The binder covered a two-part surface on PurS, a subunit of phosphoribosylformylglycinamidine synthase from Aerococcus: the edge of a β-sheet, and a neighbouring helix with the loop that follows it.

Target sequence: MYTVEVFVTYKESILDPQGQAIMQGVHQMGYEAVKNIRQGKYFQMEIAKEVGDVDQAVADICDRLLANVNMETYRYTIKEV

Starting minibinder, 65 residues: SDIFINIYKNEDVLTVIVTIDGKTVEHTVPKGTSSEEAAEKIASQFDDDYDMLVAIFKEALREAQ

Predicted starting complex, target first:
Amino acid sequence: MYTVEVFVTYKESILDPQGQAIMQGVHQMGYEAVKNIRQGKYFQMEIAKEVGDVDQAVADICDRLLANVNMETYRYTIKEV
Amino acid sequence: SDIFINIYKNEDVLTVIVTIDGKTVEHTVPKGTSSEEAAEKIASQFDDDYDMLVAIFKEALREAQ
Repeated sequence: MYTVEVFVTYKESILDPQGQAIMQGVHQMGYEAVKNIRQGKYFQMEIAKEVGDVDQAVADICDRLLANVNMETYRYTIKEV
Repeated sequence: SDIFINIYKNEDVLTVIVTIDGKTVEHTVPKGTSSEEAAEKIASQFDDDYDMLVAIFKEALREAQ
């Protein structure tokens, strides 16, 4: 069994409106040391070993279902349990 | 000191990843954890500026929820 964690955010070149709103709130409190805040999506999956190439399967799921690859980027970790 | 915050969420949890001057801390809380409680736990993992970090994280978490 594989346990997979996926982290999805907007690409660095694309404005993250929710992250900007949070950062503006923090700046209005006077904390200009906060240089960037991003807000993204988190997914946890369990995948049977019988899938074969788990990296390919996870990449396909991320590319087609979890992320809008025109606007977002992702990273994942895979742990065999 | 420059502070970078990434907040990742789903319906069950929030995961907060904070980098201050190259030191990175990751902390996960269940949805519904008070912003103050979560902020205090994250801030306690840094050696300095506790009150300031609590205020920053509390506001960021309040907005993200």

All structures and binding effects described here were computed, and none was measured at the bench.

The binder's first strand paired with the target through backbone hydrogen bonds from I3, I5, I7 and K9, running along target residues A33 to Y42. Its second helix lay against target I22, V26, M29, Y31 and V34. Each mutant was made from, and compared with, the best design so far, called the reference.

In silico, I56V left affinity for the target about the same. Valine is one carbon shorter than isoleucine, yet from this position in the binder's second helix it still reached target V26, Y31 and V34. The starting design remained the reference.

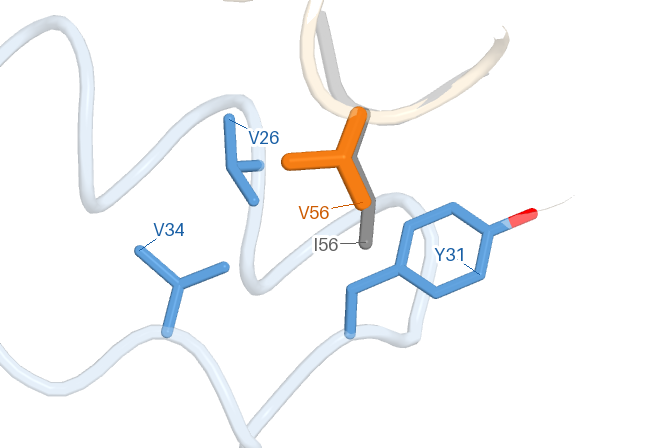
Binder mutation I56V beside target V26, Y31 and V34, with the old side chain in gray, the new one in orange and target residues in blue. Here and below, any dashes link polar atoms that lie close in one sampled model; a bond that most other predictions lack is treated as absent in the text.

Predicted binding after I7H was sharply reduced. Binder I7, in the first strand, had made backbone hydrogen bonds with target R38 and G40, whereas the mutant could not be placed reliably on the target. A β-branched, nonpolar side chain may have steadied the paired strand better than histidine's polar ring. Isoleucine stayed.

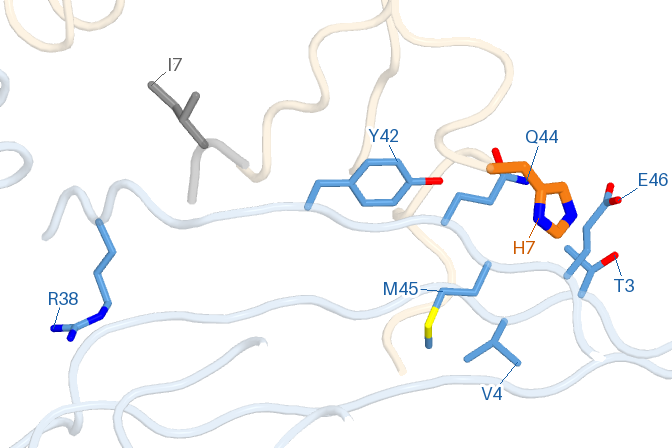
I7H superimposed on the reference pose, with target residues including R38, Y42 and Q44.

For the F4W mutant, modelled binding persisted essentially unchanged. Tryptophan rested on target K35 and N36 just as this first-strand phenylalanine had, so the larger ring found no new partner. It was not kept.

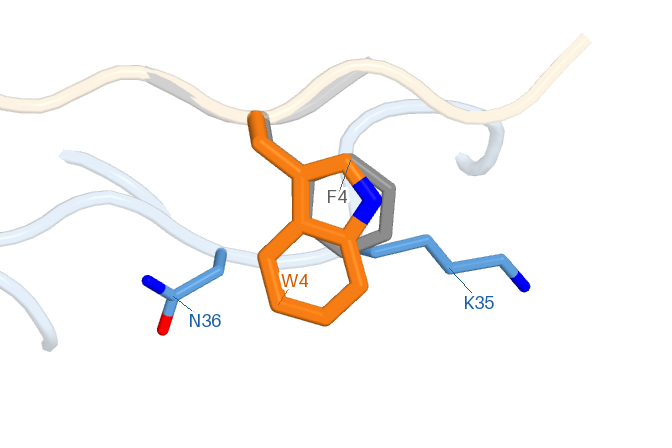
F4W beside target K35 and N36.

By the calculations, F4S appeared to be neutral. Serine gave up the packing against target K35 and N36 and formed a hydrogen bond to N36. Either that bond compensated, or the side chain here mattered little, which would also fit the tryptophan result. The reference retained F4.

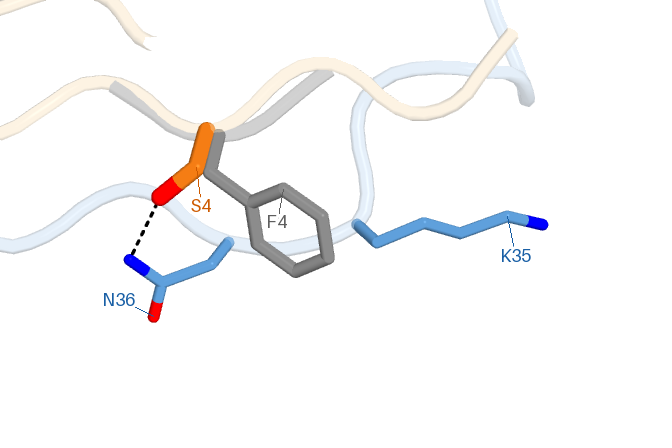
F4S with target K35 and N36.

In silico, Y8K greatly lowered affinity. From the binder's first strand, tyrosine had spread across target F7, T9, G40, K41 and Y42; with lysine, no dependable binding arrangement emerged. A flexible, charged chain was probably a poor substitute for a flat ring, especially near the positive charge of target K41. The mutation was discarded.

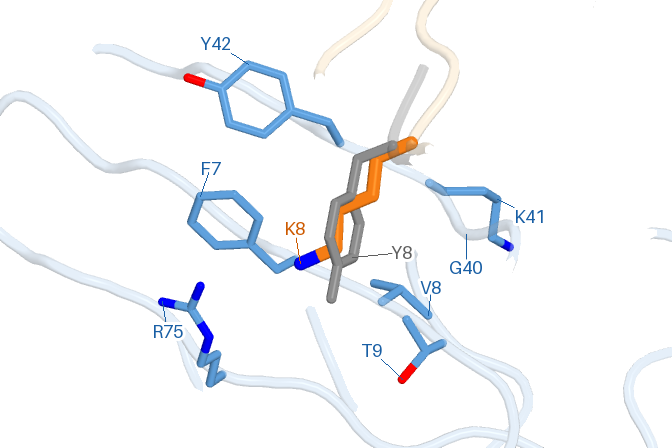
Y8K among target F7, V8, T9, G40, K41, Y42 and R75.

Computed binding after N10L was reduced. Binder N10, in the loop following the first strand, had touched target Y42 and hydrogen-bonded to its backbone. Leucine is similar in size but its side chain cannot make that bond, which may explain why the mutant's position on the target was uncertain. Asparagine was retained.

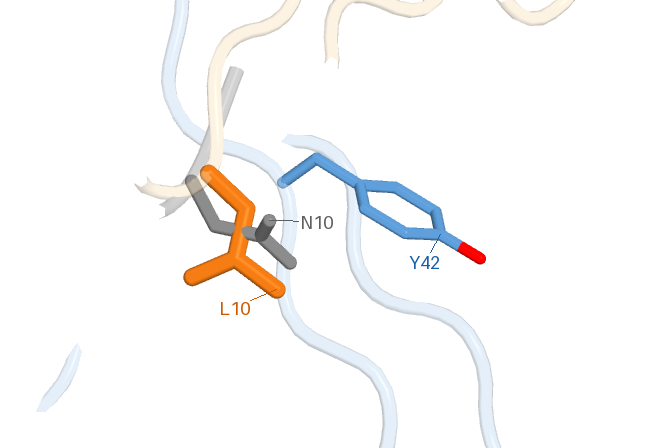
N10L next to target Y42.

For the S1F mutant, predicted binding held roughly steady. The binder's first residue only grazed target A33, whether serine or phenylalanine, so the added ring apparently had little to bury itself against. The reference did not change.

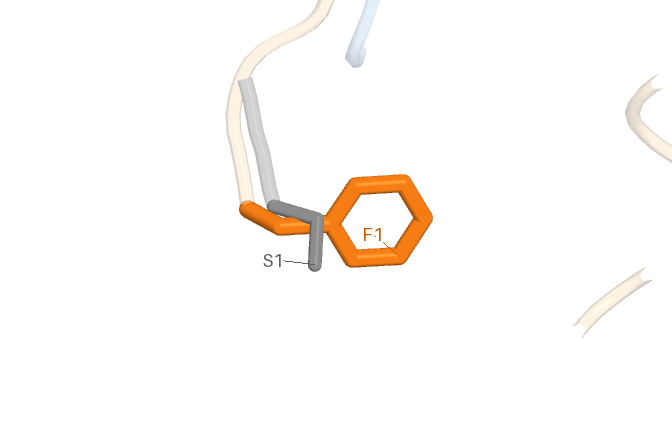
S1F, with no target residue near enough to be drawn.

According to the model, T15I appeared to boost binding greatly. Threonine, in the binder's second strand, had made no lasting contact with the target, but isoleucine packed against target F7 and Y42. Nearby, binder Y8 exchanged its contact with target T9 for one with V8. Isoleucine preserves the β-branching that suits a strand while replacing a hydroxyl with hydrocarbon, a plausible match for these aromatic rings. This mutant became the reference.

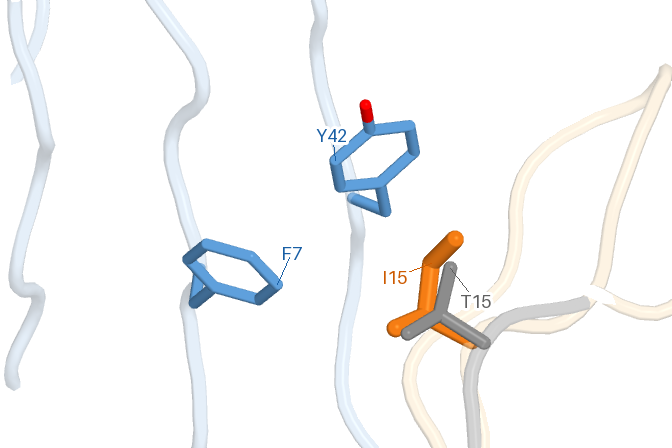
T15I beside target F7 and Y42.

In silico, A55I did not appreciably alter affinity. Both side chains met target Y31 from the binder's second helix, but in the mutant the adjacent binder I56 lost touch with target V26. Any benefit of the extra bulk may have been offset by that loss, and alanine stayed.

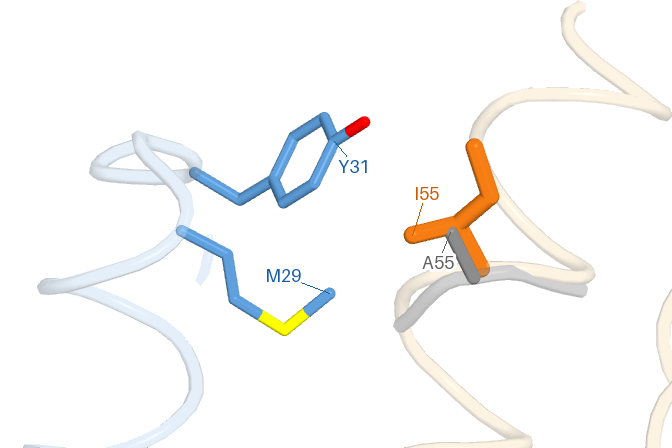
A55I near target M29 and Y31.

Predicted binding after I3Y fell steeply. Binder I3 had held one end of the strand pairing, with backbone hydrogen bonds to target A33 and K35 and packing against A33 and V34. The mutant yielded no trustworthy complex, suggesting that tyrosine was too bulky or too polar for this corner. It was set aside.

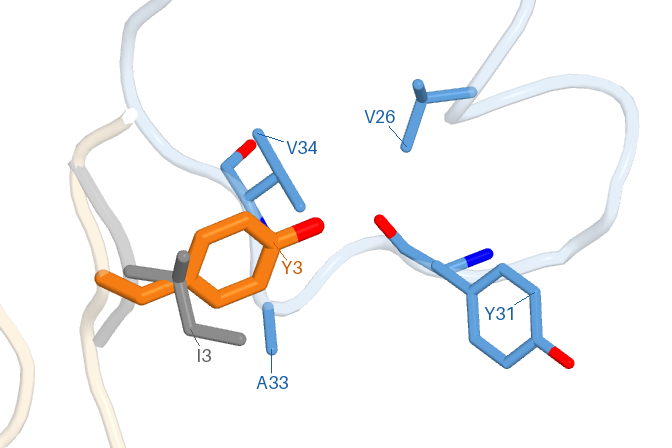
I3Y overlaid on the reference pose, with target V26, Y31, A33 and V34.

For the Y8F mutant, modelled binding improved. Without its hydroxyl, the first-strand ring still lay against target F7, V8, G40 and K41, although it no longer contacted Y42. That lost contact did not itself explain the gain. Taken with Y8K, the result suggested a site suited to a wholly nonpolar ring, perhaps because partly burying a polar group is costly. Y8F joined T15I in the reference.

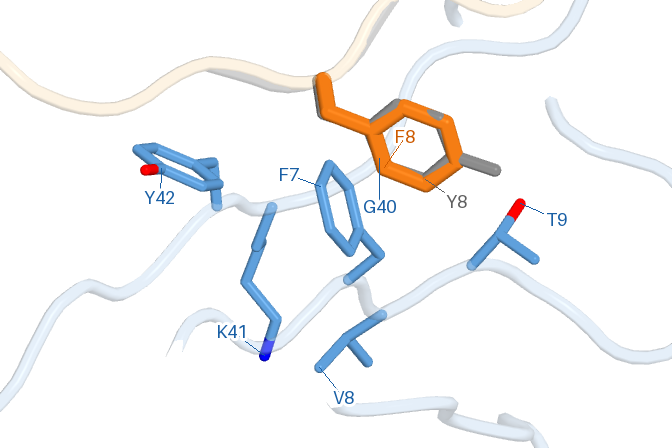
Y8F among target F7, V8, T9, G40, K41 and Y42.

By the calculations, A60L appeared to make little difference. Alanine, in the binder's second helix, had scarcely reached target I22 and V26, while leucine settled against I22 and I37. Binder I7 also gained contact with target Q39, and binder E59 lost contact with target V26. These shifts may have cancelled out, and the mutation was not carried forward.

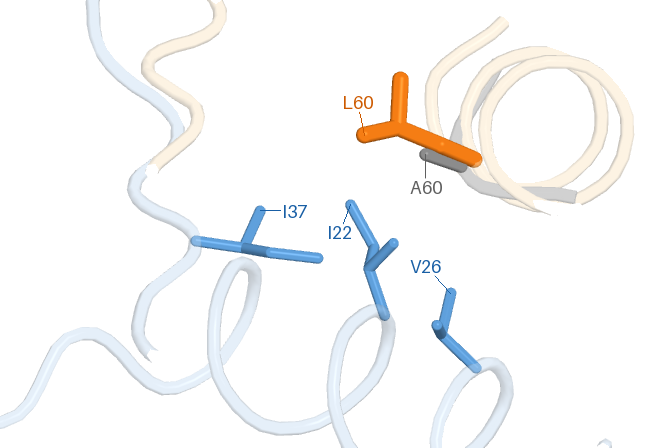
A60L with target I22, V26 and I37.

In silico, N10Y lowered affinity by a wide margin. The mutant had no reliable placement on the target. Like leucine, tyrosine removed the amide with which this binder loop had bonded to the backbone of target Y42, and its greater bulk may account for the heavier penalty. N10 again stayed.

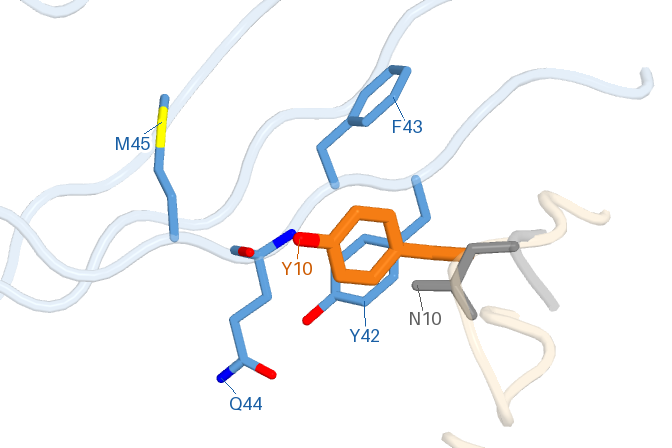
N10Y superimposed on the reference pose, with target Y42, F43, Q44 and M45.

Computed binding after E63M was improved. Near the end of the binder's second helix, glutamate and methionine both lay against target I22, so the partner was the same and the likely difference was chemical. Methionine offers a flexible, nonpolar surface to isoleucine, which has no way to satisfy a carboxylate's charge. E63M was added to the reference.

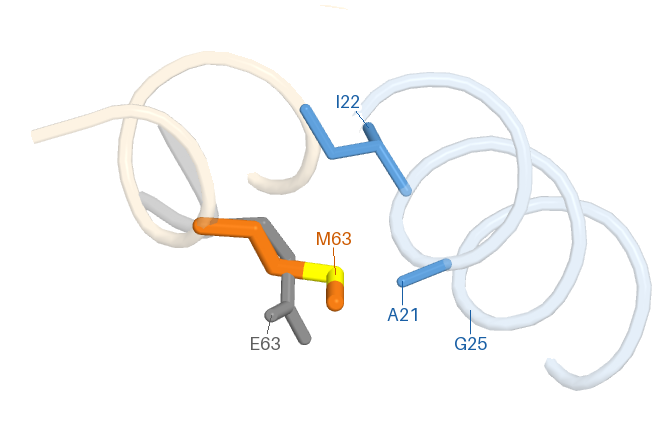
E63M beside target A21, I22 and G25.

For the I7Y mutant, predicted binding deteriorated severely. Tyrosine preserved the first strand's backbone hydrogen bonds with target R38 and G40 and even added packing against I37 and Q39, so the contacts did not explain the result. Together with I7H, it suggested that a ring fitted here less comfortably than a branched aliphatic chain. The mutation was rejected.

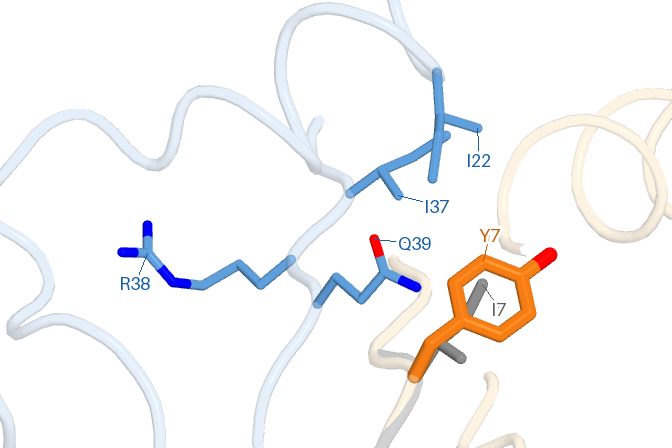
I7Y with target I22, I37, R38 and Q39.

According to the model, N6D appeared to be neutral. Asparagine, in the binder's first strand, had only brushed target R38, whereas aspartate packed against it and formed a salt bridge. Surface charge pairs often return little more than they cost in lost hydration, which may have been the case here. The reference stood.

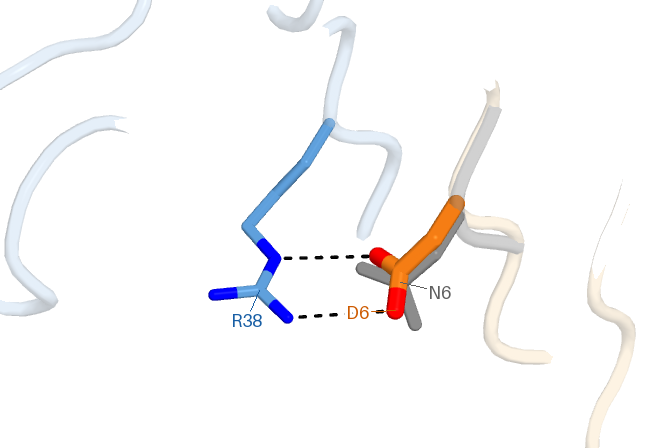
N6D next to target R38.

The best design overall combined T15I, Y8F and E63M, and was predicted to bind far better than the start, with a confidently modelled interface.

Final sequence: SDIFINIFKNEDVLIVIVTIDGKTVEHTVPKGTSSEEAAEKIASQFDDDYDMLVAIFKEALRMAQ

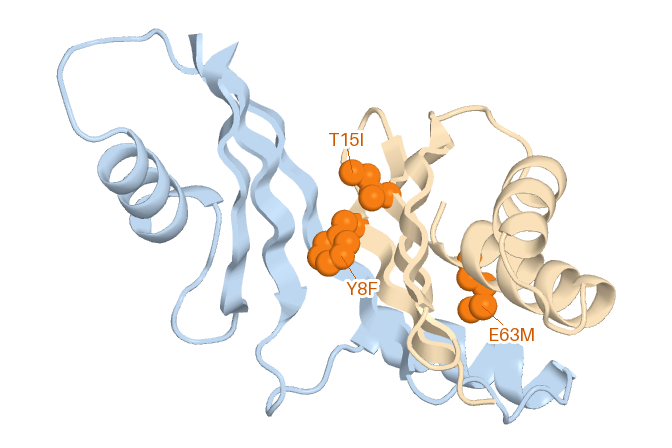
The whole final complex, with the target in pale blue, the binder in pale orange and the side chains from Y8F, T15I and E63M as orange spheres.

For this target, the predictions favored a binder strand paired along target A33 to Y42, with isoleucine at binder positions 3 and 7 and asparagine at position 10 to reach the backbone of target Y42. Over the aromatic patch around target F7 and Y42, they preferred nonpolar binder side chains: phenylalanine at 8 and, with the largest gain, isoleucine at 15. In the binder's second helix, they favored methionine over glutamate at 63, facing target I22, and accepted either isoleucine or valine at 56.

The predictions argued against tyrosine at binder position 3, histidine or tyrosine at 7, lysine at 8, and leucine or tyrosine at 10. They were indifferent to extra bulk at 1, 4, 55 and 60, and to a salt bridge from 6. Added contacts alone were therefore a poor guide: each predicted gain came from making a polar side chain nonpolar where it faced hydrophobic target residues.